The target was a GAF domain-containing protein from Phyllobacteriaceae, possibly a single domain of it. The binding site comprised an exposed loop, the neighbouring strands and one helix residue.

Target sequence: MTMKLSGHDVDLDEPATVYEDRFTPGLFFSHLSQAIRYVACIPIGKQSGSVSIVSQSGLQFGVAEINVLHDHLLRSRAAKANPTAF

Starting nanobody (VHH) sequence: QVKLEESGGGSVQAGGSLRLSCAASGHLPRRYDMGWFRQVPGKEREGVARIATRTGVAWYADSVRDRFTISQDNAKNTVYLQMNSLKLEDTAIYYCTLLWLATPENPEPYLVWGQGTQVTVSS

This is the structural model for those sequences.
Amino acid sequence: MTMKLSGHDVDLDEPATVYEDRFTPGLFFSHLSQAIRYVACIPIGKQSGSVSIVSQSGLQFGVAEINVLHDHLLRSRAAKANPTAF
Amino acid sequence: QVKLEESGGGSVQAGGSLRLSCAASGHLPRRYDMGWFRQVPGKEREGVARIATRTGVAWYADSVRDRFTISQDNAKNTVYLQMNSLKLEDTAIYYCTLLWLATPENPEPYLVWGQGTQVTVSS
């Protein structure tokens, strides 16, 4: 699934890595959508302002971009919920 | 068994430049990052620069931004730290690191540290 963000095509299915801080170990996800949901589940009081996601294609997303992408994922899930619910 | 071979440390006057190199060899993982940490005696190690080797995306500590540049030569599995406009506070032991990325299926990351190379900045 792709979308545009800041003039870039974003492939939500490509691999991506979450960096919770600049120098902590990275956590690799098979899909960018999974990485976005992982960050979104971090409690707001526990989330570093330096959190980022780097996609395999080389795009980098900070907190603002992650929030936008997560809102997109929530809208897409809501739109599809009835077809996949049975 | 990953080996890290560091070079390029030494002494330099304030305002000078040094270039550190770190070559990785051995059984390298498919996905890894490389970077540099430094340690002043009596203090904890701090991150300096990091590069995601597959994408080229780099991060820097605020204290070195615009003065240090991390780069890579993927053909040689080597990263470089170009250190310009060096200050007295940059005096430290600099450690190369290689990090295997964790996954949800294998959540324990693996870090390899170099032996460290001394950088000394004098007035």

All structures and outcomes were computed, and none was confirmed by experiment. Residues are numbered sequentially along each chain, not by an antibody scheme.

In the starting model, the binder's framework and CDR2 met target Tyr19, Arg22 and Phe23, while CDR3 ran from target Pro25 to Phe29. Each variant was made by editing the incumbent, the best binder design so far, and was compared with it.

## Variant 1

Asp33 to Val was combined with Thr103 to Trp. In CDR1, Asp33 had hydrogen-bonded to and packed against target Tyr19; in CDR3, Thr103 had rested on target Phe28. The pair was predicted to destabilize the complex greatly and was dropped. No reliable binding arrangement emerged. Either the lost hydrogen-bond acceptor or the bulky indole could have been responsible.

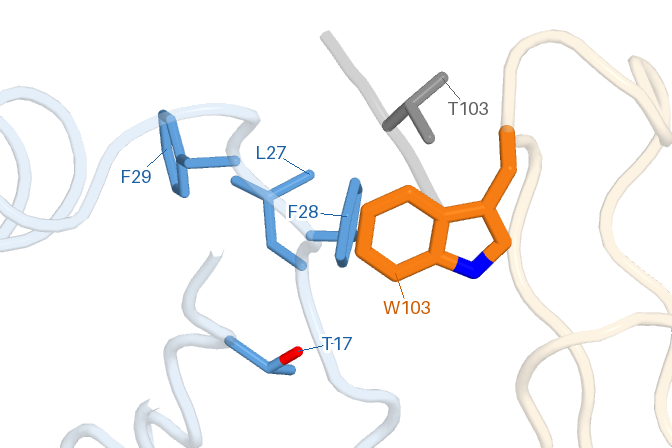
Thr103 to Trp is overlaid on the incumbent's pose, with the old side chain gray, the new one orange and target Thr17, Leu27, Phe28 and Phe29 blue. These views use one predicted model apiece and draw its polar contacts as dashes; only those that persist from model to model count as bonds in the text.

## Variant 2

Arg31 to Met changed a CDR1 residue that lay against target Phe28. Predicted stability was essentially unchanged, and the incumbent stayed. Methionine touched the same ring, suggesting that this contact relied on an aliphatic chain more than on charge.

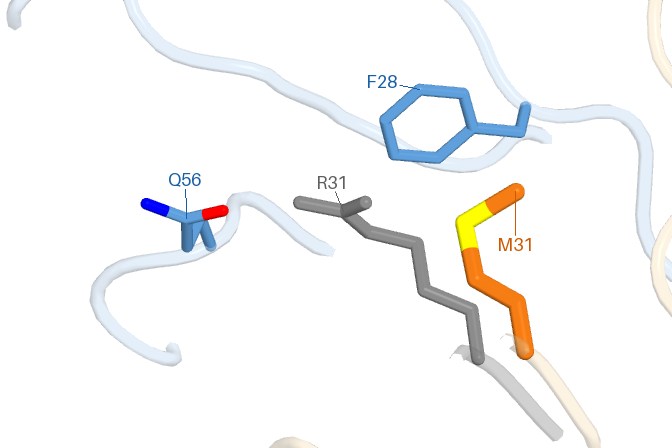
Arg31 to Met is shown with target Phe28 and Gln56.

## Variant 3

Trp100 to Lys and Tyr110 to Phe altered two CDR3 residues without persistent target contacts. By the model, this variant was more likely to bind, and it became the incumbent.

Lys100 only grazed target Pro25, and Phe110 made no lasting contact. Elsewhere, binder Val57 reached target Gln60 and binder Leu101 reached target Phe28, while binder Thr55 left target Gly58. The benefit may have come indirectly through loop shape, and neither edit could be credited alone.

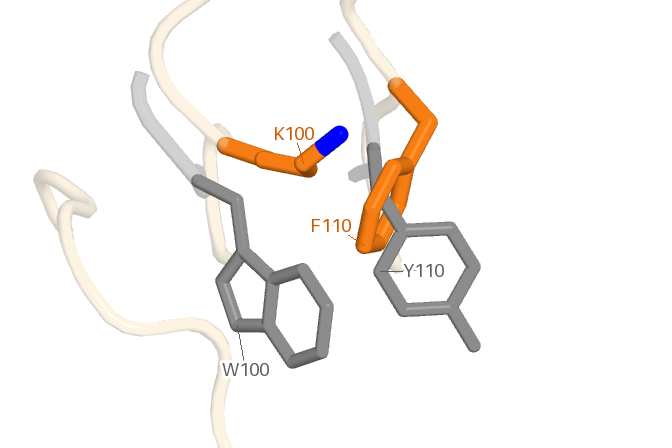
Trp100 to Lys and Tyr110 to Phe are shown, with no target residue near enough to draw.

## Variant 4

Arg31 to Ile and Leu99 to Glu changed the CDR1 contact with target Phe28 and a CDR3 contact with target Pro25. Binding became far less likely in the model, so neither edit was kept. The nanobody could not be placed with confidence. A carboxylate against nonpolar proline was a plausible cost, although the branched isoleucine may also have contributed.

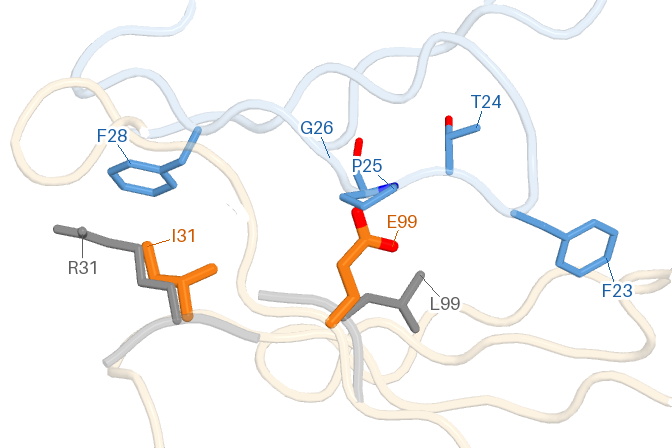
Arg31 to Ile and Leu99 to Glu are overlaid on the incumbent's pose near target Phe23, Pro25 and Phe28.

## Variant 5

Arg50 to Leu was paired with Leu101 to Glu. Arg50, in CDR2, had packed against target Tyr19 and Phe23 and hydrogen-bonded to the backbone of target Arg22 and Thr24. Leu101, in CDR3, had covered target Thr17, Gly26 and Phe28.

A large destabilization was predicted, and the incumbent stood. There was no dependable pose to inspect. Burying a charge at position 101 may have been costly, but its effect could not be separated from that of Leu50.

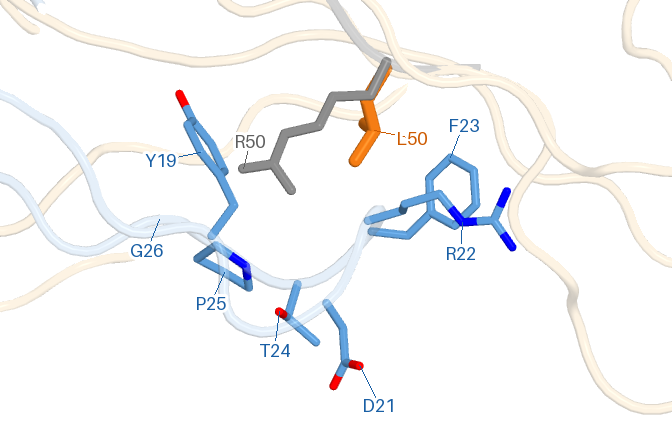
Arg50 to Leu is overlaid on the incumbent's pose beside target Tyr19 and Asp21 through Gly26.

## Variant 6

Arg50 to Glu and Ala52 to Leu both fell in CDR2, where Arg50 engaged the target loop around Phe23 and Ala52 brushed target Tyr19. The model rated the variant much less likely to bind, and it was discarded. Its placement was uncertain. An acid facing the loop, or crowding of the tyrosine by leucine, could have explained the result.

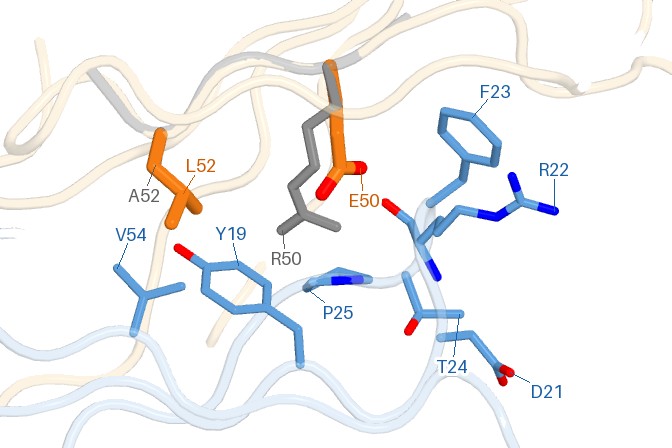
Arg50 to Glu and Ala52 to Leu are overlaid on the incumbent's pose near target Tyr19, Asp21, Arg22, Phe23 and Val54.

## Variant 7

Val57 to Leu enlarged a CDR2 residue touching target Val54 and Gln60, and Leu111 to Phe enlarged a CDR3 residue touching target Pro25. The edits were predicted to be about neutral and were not retained. Both new side chains kept the same partners, while binder Thr55 lost target Val54. Extra hydrophobic bulk apparently offered no net benefit.

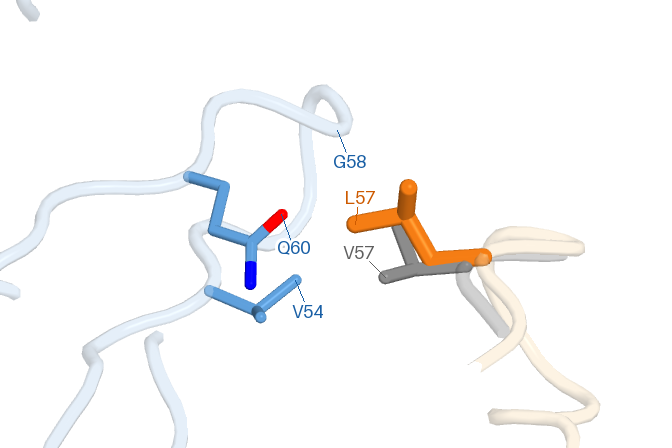
Val57 to Leu is shown with target Val54, Gly58 and Gln60.

## Variant 8

Asp33 to Ser, Thr55 to Tyr and Leu99 to Ile spanned all three CDRs. Asp33 had hydrogen-bonded to target Tyr19, Thr55 had met target Val54 and Gln56, and Leu99 had met target Pro25. Together the edits were predicted to destabilize the complex severely, and they were set aside. No trustworthy pose resulted. Serine may have been too short to reach the target tyrosine, though poor fit at either other position was also possible.

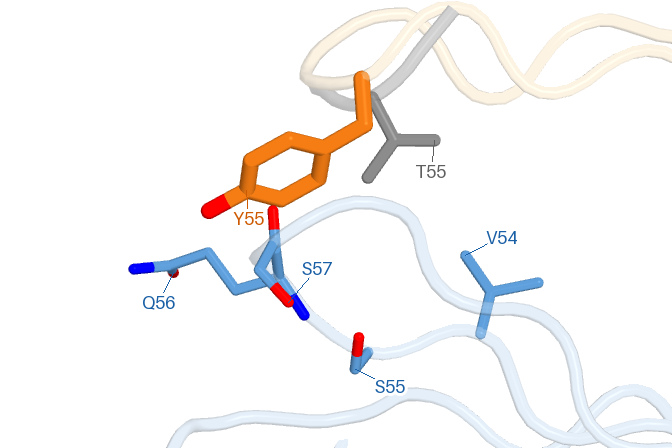
Thr55 to Tyr is overlaid on the incumbent's pose beside target Val54, Ser55, Gln56 and Ser57.

## Variant 9

Pro109 to Ser replaced a CDR3 proline lying against target Pro25. The edit was predicted to stabilize the complex and was carried forward.

Serine preserved that contact. Binder Arg54 gained a hydrogen bond to target Gln56, whereas binder Leu101 withdrew from target Thr17 and Phe28. These mixed changes did not clearly explain the gain. Removing proline's backbone constraint may have let CDR3 settle more favorably.

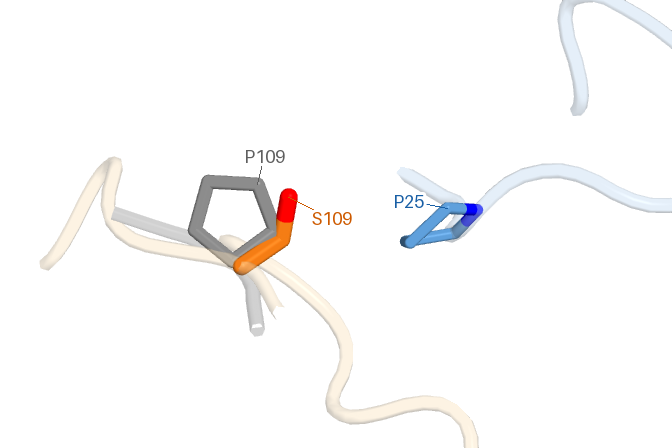
Pro109 to Ser is shown with target Pro25.

## Variant 10

Lys100 to Phe and Pro104 to Thr altered CDR3 residues that had, respectively, skimmed target Pro25 and rested on target Phe29. The variant was far less likely to bind, by the model, and was rejected.

Both local contacts survived, but binder Arg54, Val57 and Leu111 lost their respective contacts with target Gln56, Gln60 and Pro25. An aromatic residue at 100 or lost rigidity at 104 may have shifted the wider interface.

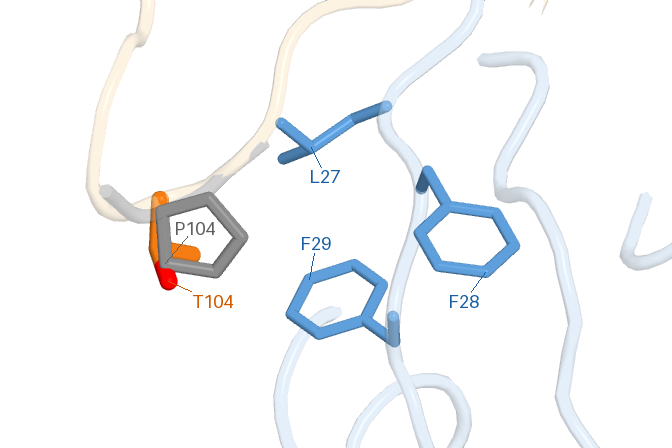
Pro104 to Thr is shown with target Leu27, Phe28 and Phe29.

## Variant 11

Thr103 to Tyr changed a CDR3 contact with target Phe28. The model predicted a less stable complex, so threonine remained. Tyrosine still met that ring and binder Leu101 regained target Thr17, but CDR2 lost its hydrogen bond to target Gln56 and its contact with target Gln60. A large aromatic residue may fit poorly here, consistent with the tryptophan in variant 1.

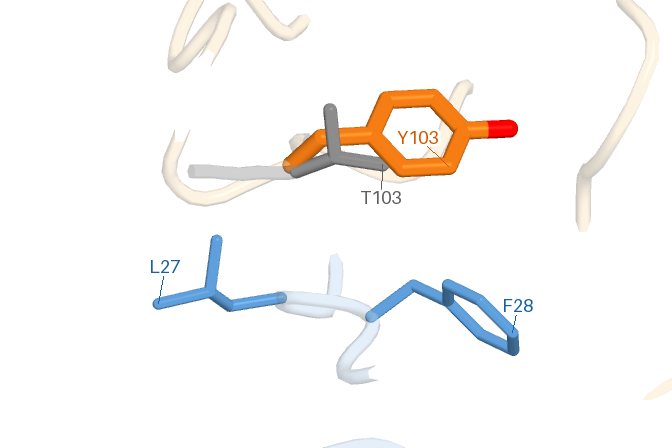
Thr103 to Tyr is shown with target Leu27 and Phe28.

## Variant 12

Leu101 to Val shortened a CDR3 side chain that now sat against target Gly26. The predicted likelihood of binding hardly moved, and the edit was not adopted. Valine touched target Gly26, Leu27 and Phe28, while binder Arg54 lost its hydrogen bond to target Gln56. Either aliphatic residue appeared to suit this largely nonpolar patch.

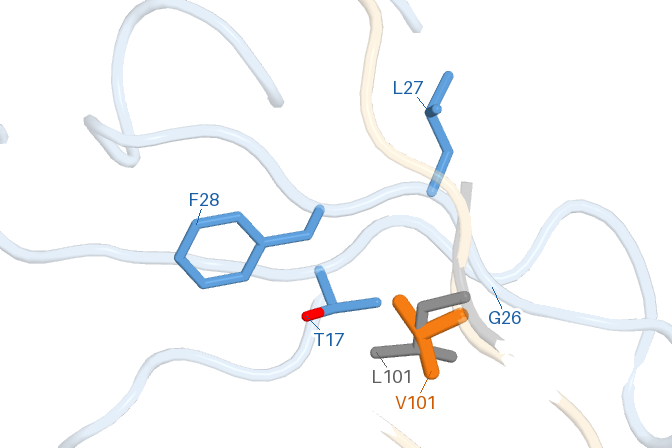
Leu101 to Val is shown with target Thr17, Gly26, Leu27 and Phe28.

## Variant 13

Arg54 to Asn accompanied Ala58 to Thr in CDR2. Arg54 had touched target Phe28 and hydrogen-bonded to target Gln56; Ala58 had no regular partner. Modelled stability stayed about level, leaving the incumbent in place. Neither new residue held a target contact, which suggested that the arginine's interactions contributed little.

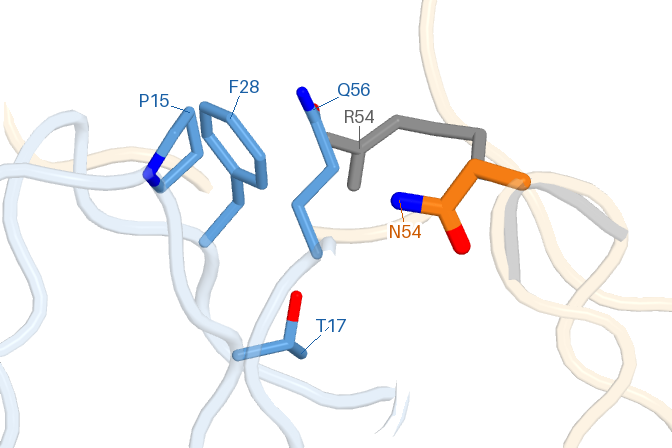
Arg54 to Asn is shown with target Pro15, Thr17, Phe28 and Gln56.

## Variant 14

Arg50 to Glu, now alone, reversed the charge of the residue contacting target Tyr19, Phe23 and the loop backbone. It was predicted to destabilize the complex sharply and was dropped. The model found no convincing pose. Glutamate cannot donate hydrogen bonds to backbone carbonyls, and its charge was probably unfavorable beside target Phe23 and near target Asp21. This edit alone could have accounted for the outcome of variant 6.

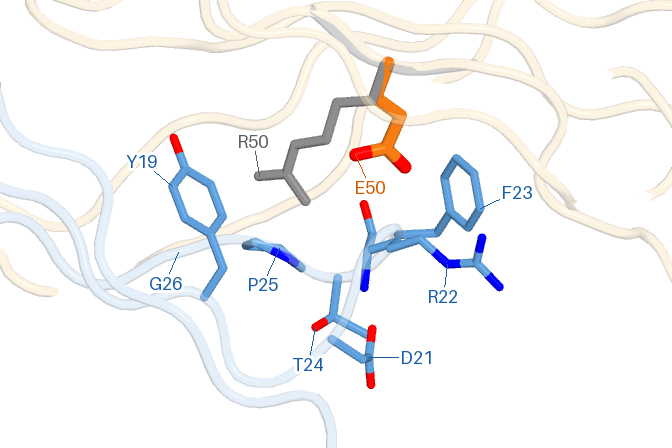
Arg50 to Glu is overlaid on the incumbent's pose beside target Tyr19 and Asp21 through Gly26.

## Variant 15

Arg54 to Asn, by itself, shortened the CDR2 residue that reached target Phe28 and Gln56. By the model, binding was about as likely as before, and arginine was retained. Asparagine made only marginal contact with target Gln56, again implying that the hydrogen bond was dispensable.

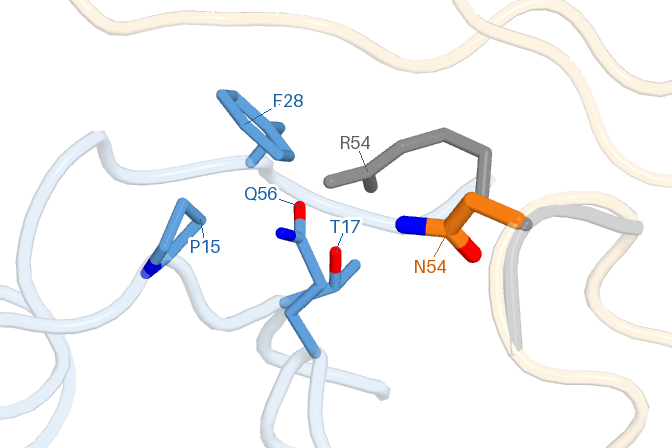
Arg54 to Asn is shown near target Pro15, Thr17, Phe28 and Gln56.

## Variant 16

Arg50 to Ile, Leu101 to Val and Pro107 to Arg were made together. Arg50 had engaged target Tyr19, Phe23 and the loop backbone, Leu101 had touched target Gly26, and Pro107 in CDR3 had lacked a consistent contact. The combination was predicted to stabilize the complex and became the incumbent.

Ile50 kept only the packing against target Phe23, and Val101 spanned target Gly26 through Phe28. Arg107 lay against target Leu27 and hydrogen-bonded to target Tyr38 in the helix. Binder Trp59 left target Val54 and gained a hydrogen bond to the backbone of target Arg22, while binder Ala61 met target Phe23.

Because Val101 alone had been neutral, the gain probably involved Ile50, Arg107 or their combination with it. Arginine at 50 was evidently replaceable in this setting.

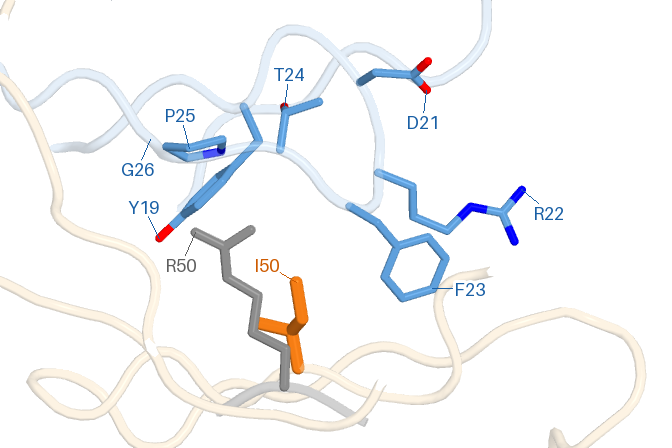
Arg50 to Ile is shown with target Tyr19 and Asp21 through Gly26.

## Variant 17

Asp33 to Ser, Lys100 to Arg and Val101 to Ser were combined. Asp33 had hydrogen-bonded to target Tyr19, Lys100 had lightly touched target Pro25 and Gly26, and Val101 had covered target Gly26 through Phe28. The model made this variant far less likely to bind, and the incumbent was kept.

The nanobody adopted a different pose, with Ser33 grazing target Leu27, Ser101 against target Phe28 and Arg100 without a stable partner. Losing the tyrosine hydrogen bond, the nonpolar packing at 101, or both may have released the earlier arrangement.

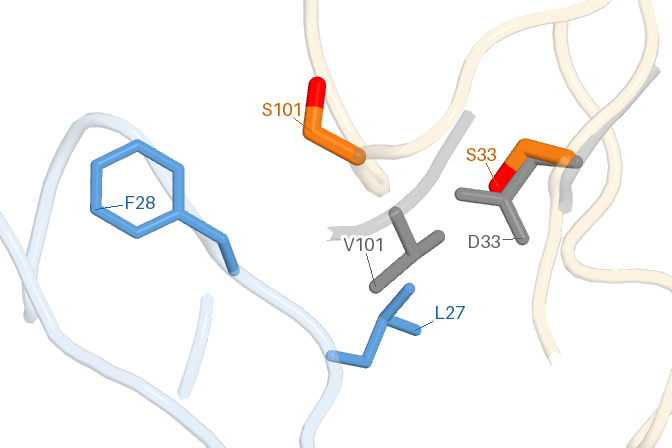
Val101 to Ser and Asp33 to Ser are shown near target Leu27 and Phe28, with the incumbent overlaid on the variant's pose.

## Final design

Variant 16 was the best overall and was far more likely to bind than the start, by the model, with a confidently predicted interface. It carried Arg50 to Ile, Trp100 to Lys, Leu101 to Val, Pro107 to Arg, Pro109 to Ser and Tyr110 to Phe.

Final sequence: QVKLEESGGGSVQAGGSLRLSCAASGHLPRRYDMGWFRQVPGKEREGVAIIATRTGVAWYADSVRDRFTISQDNAKNTVYLQMNSLKLEDTAIYYCTLLKVATPENRESFLVWGQGTQVTVSS

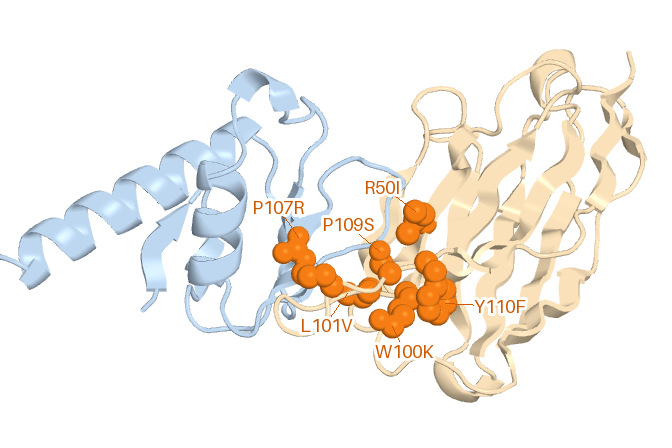
The final complex is shown with the target pale blue, the binder pale orange and the side chains that differ from the start as orange spheres.

## What the predictions favored

The predictions favored nonpolar packing along the target loop and the following strand. Binder Phe37, Ile50 and Ala61 met target Phe23, binder Leu99 and Leu111 met target Pro25, and valine or leucine at binder position 101 covered target Gly26. Binder Thr103 and Pro104 rested on target Phe28 and Phe29. Serine was preferred to proline at 109, the only gain isolated to one edit.

Polar contacts framed this packing. Binder Asp33 hydrogen-bonded to target Tyr19, and binder Arg107 to target Tyr38. Target Arg22 was held by binder Trp59, the Tyr60 backbone and a salt bridge from Asp62, while the backbone of binder Ala102 paired with target Gly26 and Phe28; these four binder positions were never edited. The edits Arg31 to Met, Arg54 to Asn, Val57 to Leu and Leu111 to Phe made little predicted difference.

The clearest residues to avoid were glutamate at binder position 50 and tyrosine at 103. The predictions also disfavored variants that replaced Asp33 or Pro104, put glutamate at 99, or made 101 polar, although that evidence came only from combined edits.